# Pairing a Minibinder with a Nostoc Crystallin Protein

An exposed β-strand offers backbone hydrogen bonds, but water already satisfies them. A binder must replace that water while accommodating the charged and nonpolar side chains nearby. This is the problem posed by our target, a beta/gamma crystallin family protein from Nostoc.

Target sequence: MKIVDTNHLFVELSFEEASTIKGGAKVLLRENIDYGGKTFSATRSRPYVGDDFNDETSSIIITGGTWRFYADANYTGSFKDLGPGYYPWVENFGITNDTISSLKLIAS

Starting minibinder, 87 residues: QKLEVTIPGEKEIISKTNDRVTARVIKNGRTYDVTITFNKDEDTVTATVNGGDPTTVFVDEGDIIVDLNDGGADPDADLIEVDFVEQ

This is the structural model for those sequences.
Amino acid sequence: MKIVDTNHLFVELSFEEASTIKGGAKVLLRENIDYGGKTFSATRSRPYVGDDFNDETSSIIITGGTWRFYADANYTGSFKDLGPGYYPWVENFGITNDTISSLKLIAS
Amino acid sequence: QKLEVTIPGEKEIISKTNDRVTARVIKNGRTYDVTITFNKDEDTVTATVNGGDPTTVFVDEGDIIVDLNDGGADPDADLIEVDFVEQ
């Protein structure tokens, strides 16, 4: 059984051109330990992670790049650098739980 | 302001409103209801799978990676990249 459908809200791009041709830097901030809860993700530096996710991060997944995670907005406060990997509990990696407010991509 | 959303792969559009689309995505013989929501007041795009926990990006990211296995801890992740452009 096949459903081949190119529908989308407004305009359709080709499947293959819209797919994961992009490698490179990506980080996922997760609300709960062991990658549970809601997620905020980014491929570039963010001076603020938004009101819904500020001070909410308990775990992190990095699929590419080296990222600097700051306790305060606008790339200020204490920070820690993490590379690609799985960080199921940020306290084990030198980041106080529920404090991340900004993040900077420092190496791709 | 509008959001143009492209959902890859085999799918059927189940519902669509001004700020939200739900597509029933078919992958590896399973179906998943993927909902993409645009929040124009916060400039964010949010994705859920089968009503699960949301993933959020700022709209200027241009895409959102959706884990069809709801929660992302599965090493056999069924990921799709949903692309979007603000108009």

All structures and binding effects here come from a predictive model, so they are plausible estimates rather than measurements.

At the start, binder Pro54 and Thr56 pair their backbone with the target strand bearing Thr39 and Ser41. Binder Phe58 rests against target Phe40, Arg46 and Val49, while acidic binder residues meet target Lys22, Lys26 and Arg46. Each candidate is made from, and compared with, the best design so far, called the parent.

## Candidate 1: V5I

Binder Val5, in strand 1, grazes target Val11. With isoleucine here, the candidate ranks about the same, and the parent stays. The pose shifts and Ile5 brushes target Thr6 through Leu9, apparently finding no snug place for its extra carbon.

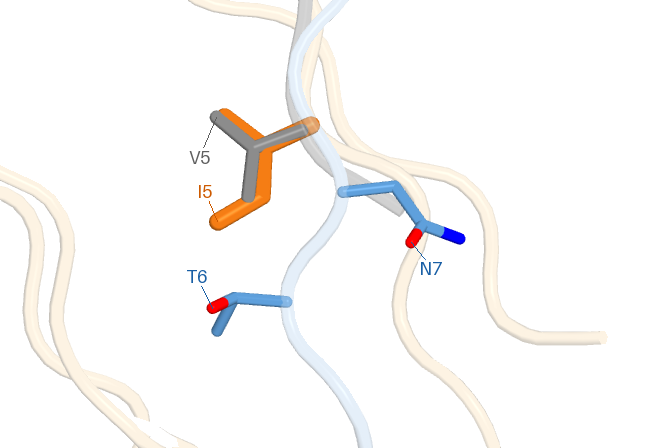
V5I near target Thr6 and Asn7, with the old binder laid onto the new pose; close-ups show old side chains in gray, new ones in orange and target residues in blue. Each close-up shows one of several predicted models, with close polar atoms joined by dashes; the text counts only contacts that most of the models share.

## Candidate 2: K11L + D83V

Two binder charges become hydrophobic: Lys11 in strand 2, which skims target Phe15, and Asp83 in strand 8, which has no lasting target contact. Computed binding goes down. The model cannot place this binder reliably, and the effects of the two mutations cannot be separated.

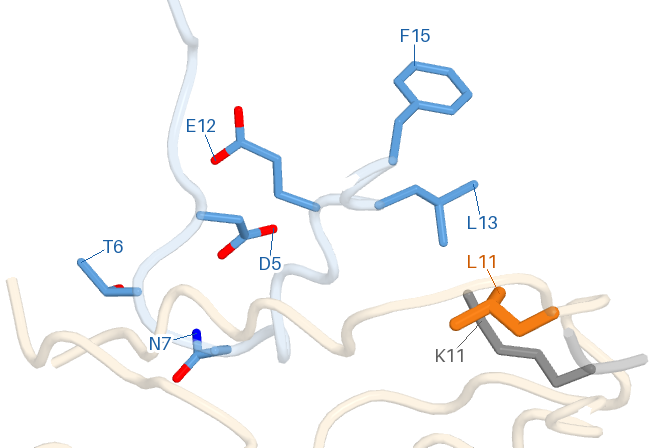
K11L with target residues including Glu12, Leu13 and Phe15.

## Candidate 3: T55N

Binder Thr55, in strand 6, lies against target Thr39. Asparagine ranks worse and leaves the binding pose uncertain. Threonine's β-branched side chain favors an extended backbone, so its loss may loosen the segment that pairs with the target.

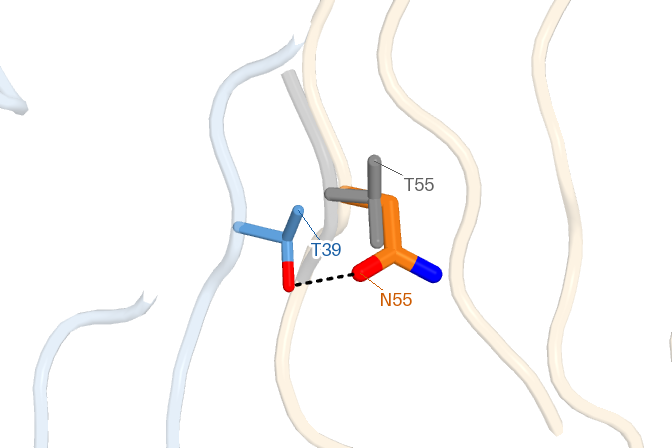
T55N beside target Thr39.

## Candidate 4: T6D

Binder Thr6, in strand 1, makes glancing contact with target Glu12. Predicted binding is weaker with aspartate, and no dependable pose emerges. Repulsion between the acids is a possible cause, as is aspartate's low preference for strands.

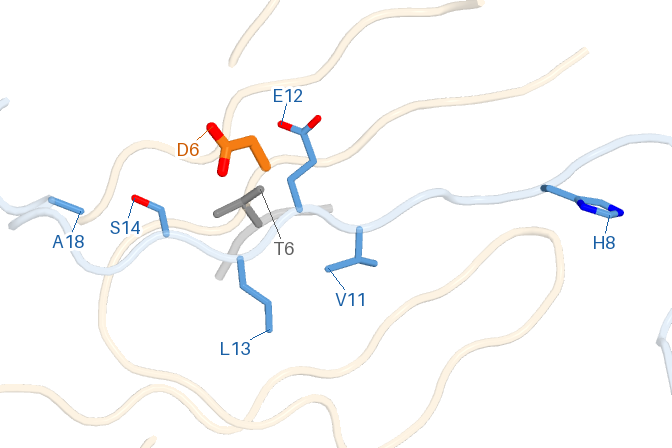
T6D with target residues including Val11, Glu12 and Leu13.

## Candidate 5: V57A

Binder Val57, in strand 6, presses against target Ser41. The alanine version ranks better and becomes the parent. Ala57 only brushes that serine, while binder Ile65 gains a backbone hydrogen bond to it and packing with target Leu28 and Thr43. A smaller side chain may let the neighboring strand settle closer, outweighing a lost salt bridge between binder Asp63 and target Lys22.

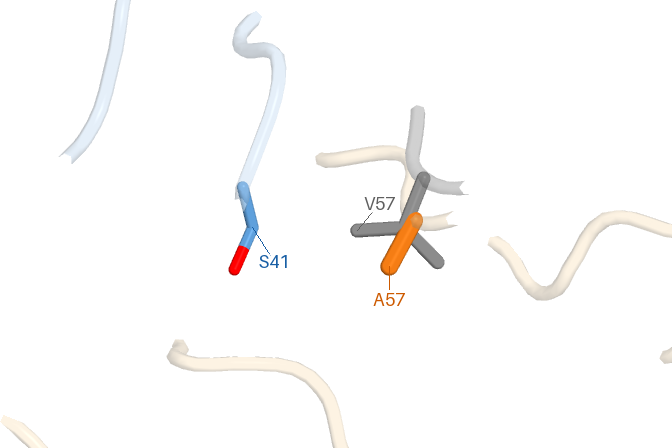
V57A beside target Ser41.

## Candidate 6: D60S

In a binder loop, Asp60 forms a salt bridge with target Arg46 and a backbone hydrogen bond to target Arg44. With serine, computed binding falls sharply and the pose becomes unreliable. Serine can hydrogen-bond but carries no charge, which suggests that the ion pair matters.

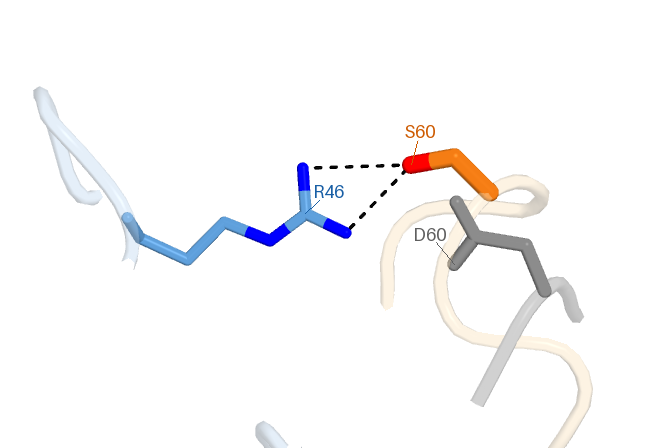
D60S beside target Arg46.

## Candidate 7: E10R

This mutation reverses the charge of binder Glu10, a loop residue lightly touching target Phe15. The candidate is predicted to bind more tightly and is carried forward. Arg10 has no persistent partner, but binder Glu61 gains a hydrogen bond to the target Arg44 backbone and binder Asp63 pairs with target Lys26, while packing is gained in one place and lost in others. The benefit seems indirect, perhaps from reducing the binder's negative charge.

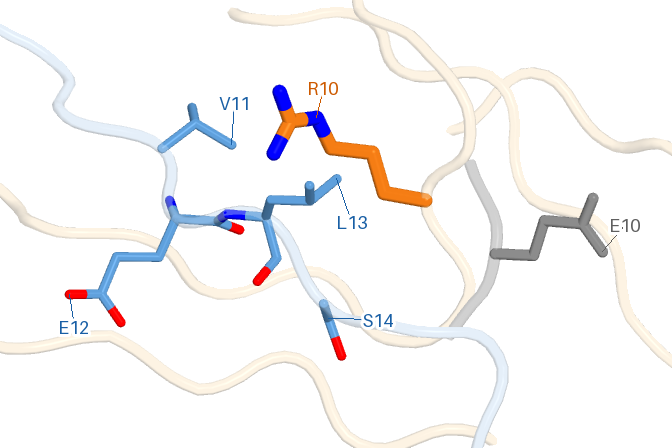
E10R near target Val11 through Ser14, with the old binder laid onto the new pose.

## Candidate 8: I64V

Binder Ile64, in strand 7, just reaches target Ser41. Shortening it to valine weakens predicted binding. Val64 keeps the same marginal contact, so the interface does not explain the result; packing within the binder may suffer.

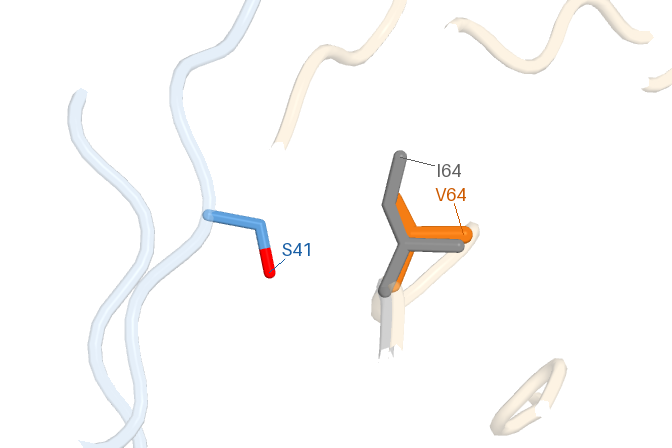
I64V beside target Ser41.

## Candidate 9: L79E

Binder Leu79, in strand 8, nestles against target Ile21. Glutamate here ranks far worse, and the model finds no convincing arrangement. The likely cost is stripping water from a carboxylate to place it against a nonpolar surface.

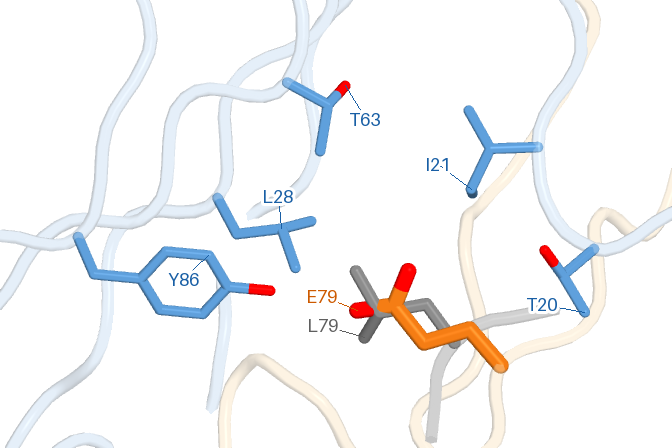
L79E laid onto the parent's pose, near target Ile21, Leu28 and Tyr86.

## Candidate 10: V5G + G9F

In this parent, binder Val5 pairs its backbone with target Phe10 and Glu12, and binder loop residue Gly9 skims target Ser14 through Glu16. The double mutant is much less likely to bind, by the model, and lacks a trustworthy pose. Glycine could destabilize the strand, phenylalanine could strain the loop, or both.

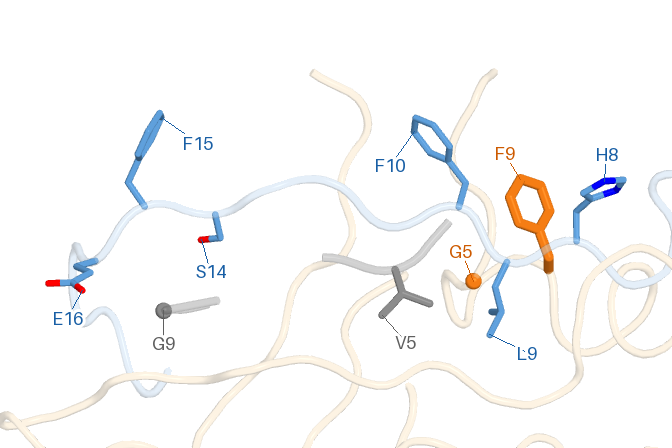
V5G + G9F laid onto the parent's pose, with target residues including Phe10 and Phe15.

## Candidate 11: D63T + D76V

Binder Asp63, in strand 7, forms a salt bridge with target Lys26, whereas the binder's loop residue Asp76 has no regular partner. Replacing both raises computed binding, giving a new parent.

Binder Thr63 now rests on target Thr43, and binder Val76 on target Tyr86. Binder Pro75 and Leu79 also gain packing with target Tyr35 and Leu28, respectively. Broader nonpolar contact plausibly repays the lost salt bridge, although neither mutation can be credited alone.

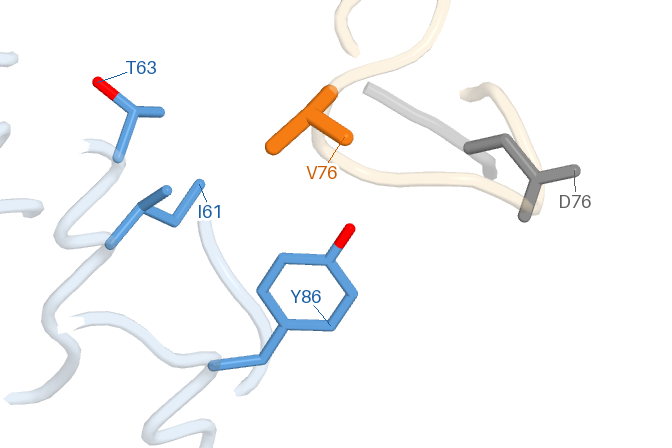
D76V near target Ile61, Thr63 and Tyr86, with the old binder laid onto the new pose.

## Candidate 12: D19W + D70A

Both mutations fall in binder loops, where Asp19 makes no sustained target contact and Asp70 grazes target Arg30. Predicted binding is far weaker, with no well-defined pose. An exposed tryptophan or altered loop geometry might be responsible, but the contacts do not settle the matter.

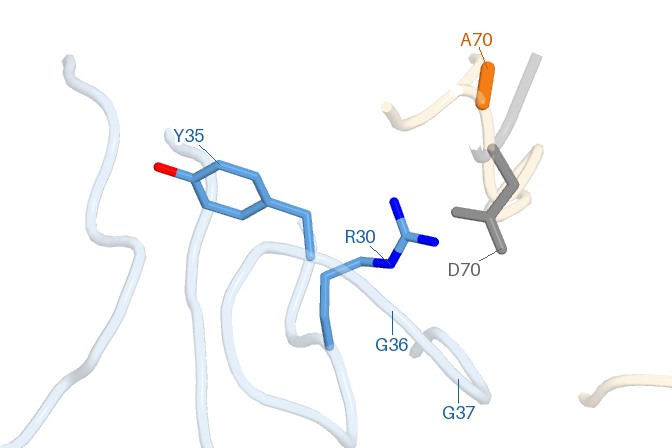
D70A laid onto the parent's pose, near target Arg30 and Tyr35.

## Candidate 13: E61R

Binder loop residue Glu61 lies against target Ala42, hydrogen-bonds to the backbone and side chain of target Thr43, and pairs with target Arg46. Arginine sends computed binding steeply down and leaves the pose unresolved. It probably forfeits the carboxylate's hydrogen bonds while bringing like charges together.

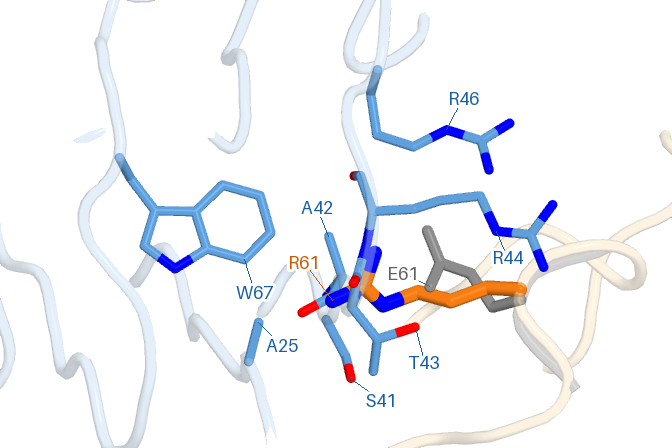
E61R laid onto the parent's pose, with target residues including Ala42, Thr43 and Arg46.

## Candidate 14: N18F + P54Y

In the binder's loops, Asn18 touches and hydrogen-bonds to target His8, while Pro54 rests on target Lys38 and pairs with the backbone of target Thr39. The candidate with both aromatics ranks far worse and cannot be placed with confidence. Losing proline's rigidity may disturb strand pairing, though the loss of asparagine could also contribute.

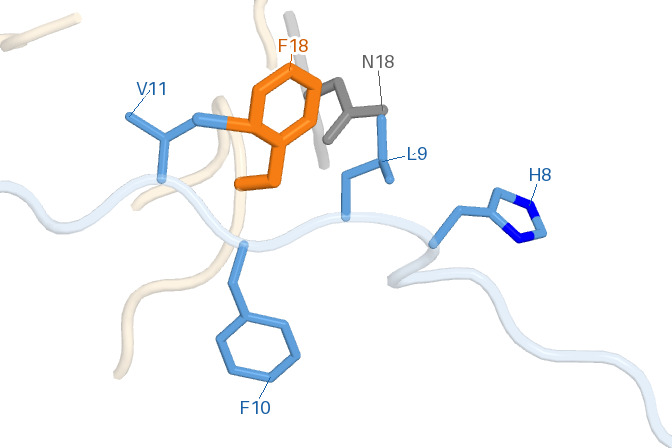
N18F near target His8 through Val11.

## Candidate 15: K16I

Binder Lys16, in strand 2, brushes target Val11. Isoleucine leaves predicted binding essentially unchanged, so the parent remains. In a shifted pose, Ile16 meets target Val4, but binder Lys2 and Leu3 lose contact with target Phe10. These changes may cancel, or this region may contribute little.

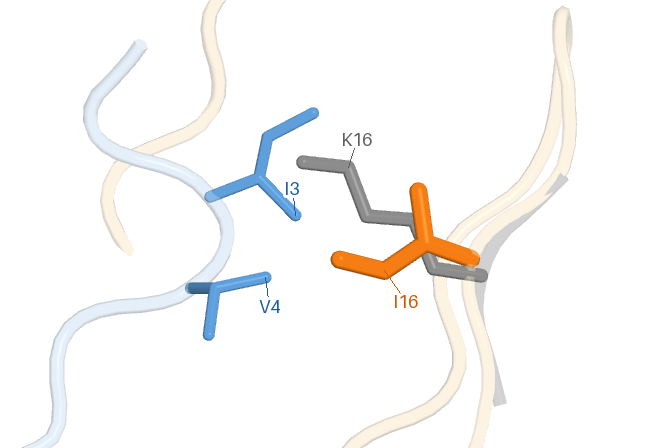
K16I near target Ile3 and Val4, with the old binder laid onto the new pose.

## Candidate 16: D83N

Binder Asp83 forms a salt bridge with target Lys22 in the current parent. Its neutral counterpart, asparagine, ranks about level and is not retained. The bridge and some packing elsewhere disappear, while binder Ala77 gains a backbone hydrogen bond to target Tyr86. This ion pair appears dispensable.

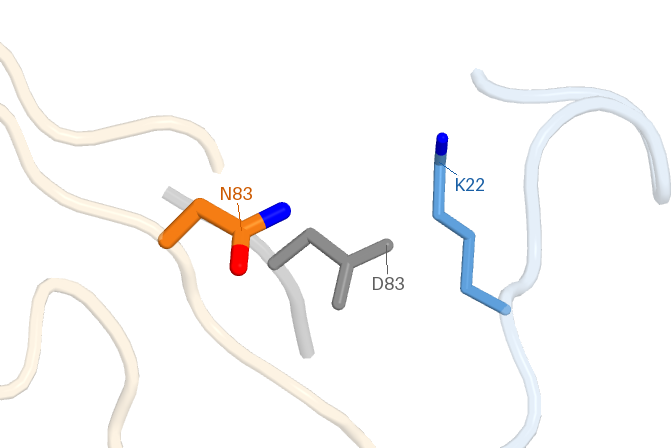
D83N beside target Lys22.

## Candidate 17: I65V

Binder Ile65, in strand 7, sits against target Lys26 and Leu28 and makes a backbone hydrogen bond to target Ser41. Computed binding holds steady with valine, and the parent stands. Val65 preserves these contacts, suggesting that either branched side chain suffices, although binder Pro75 and Leu79 lose some packing.

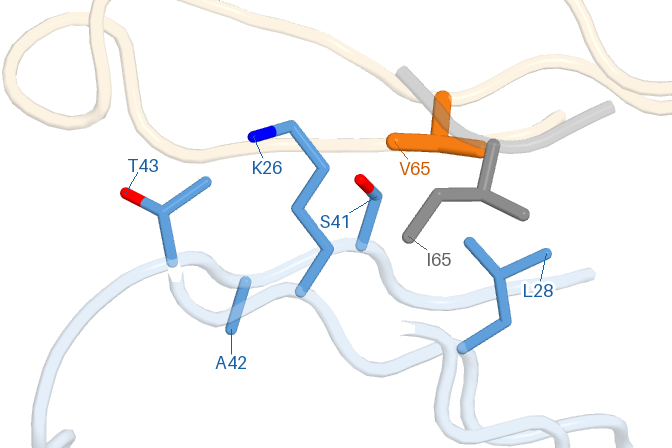
I65V with target residues including Lys26, Leu28 and Ser41.

## Candidate 18: K11E + T63H

Binder Lys11 now has no stable target contact, and binder Thr63 leans on target Thr43. The double mutant is predicted to bind more weakly. Glu11 remains unengaged and His63 keeps the threonine's contact. Packing with target Tyr35, Tyr86 and Leu28 is lost, but D83N tolerates the same losses, so they do not explain the decline by themselves.

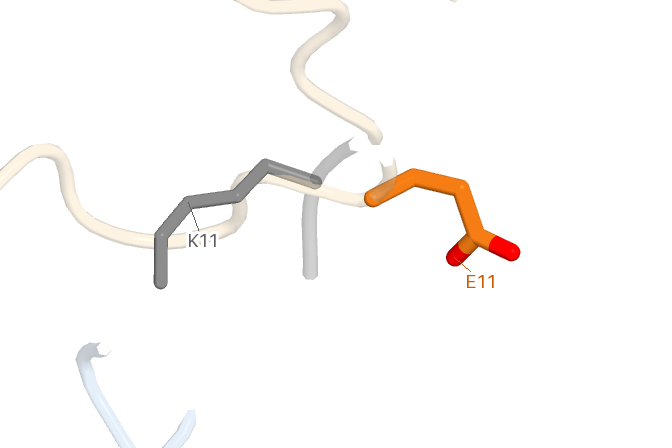
K11E, with the old binder laid onto the new pose and no target residue close enough to draw.

## Candidate 19: D70P + E86I

Binder loop residue Asp70 lightly contacts target Arg30, and binder Glu86, in strand 8, has no consistent partner. Predicted binding is stronger, and both mutations are kept.

Pro70 still only grazes the arginine, and Ile86 remains unengaged. The pose shifts, removing strand 1 contacts with target Phe10 and separating binder Glu4 from the like-charged target Glu12. A stiffer loop, better strand propensity or reduced negative charge could help, but neither mutation is tested alone.

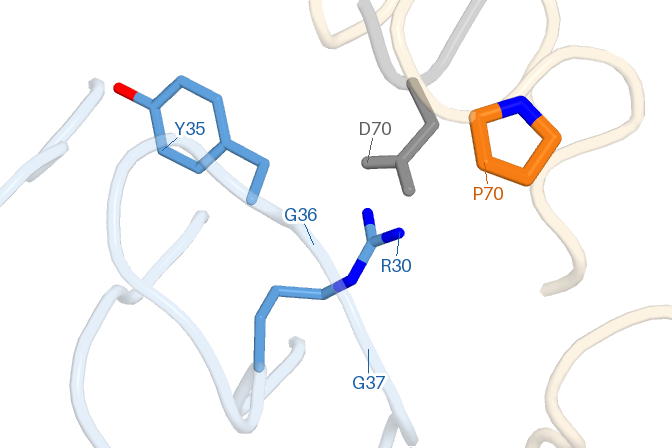
D70P near target Arg30 and Tyr35.

## E10R + V57A + D63T + D70P + D76V + E86I

Candidate 19 is the best design overall. It ranks far better than the start and has a confidently predicted interface.

Final sequence: QKLEVTIPGRKEIISKTNDRVTARVIKNGRTYDVTITFNKDEDTVTATVNGGDPTTAFVDEGTIIVDLNPGGADPVADLIEVDFVIQ

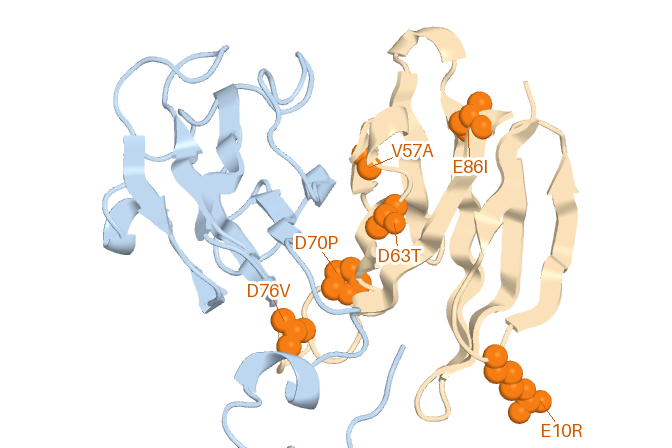
The final complex, with the target pale blue, the binder pale orange and side chains that differ from the start as orange spheres.

## What this target wants from a binder

The predictions favor backbone pairing of binder Pro54 and Thr56 with target Thr39 and Ser41, supported by threonine at binder position 55, a small residue at 57 and isoleucine at 64. Binder Phe58 supplies aromatic packing, although no candidate varies it. Acids at binder positions 60 and 61 are strongly favored opposite target Arg46.

Beside this polar center, the modelled interface relies on nonpolar side chains: isoleucine or valine at binder position 65 against target Lys26 and Leu28, binder Leu79 against target Ile21 and Leu28, and binder Pro75 and Val76 against target Tyr86. Binder Asp67 and Glu81, also unvaried, form salt bridges with target Arg30 and Lys26, respectively.

The predictions argue against removing the acids that face target Arg46, putting an acid at binder position 79, or introducing poor strand formers into strands. Other acids can go, as the retained mutations at binder positions 10, 63, 70, 76 and 86 show, so each charge should be judged by its surroundings.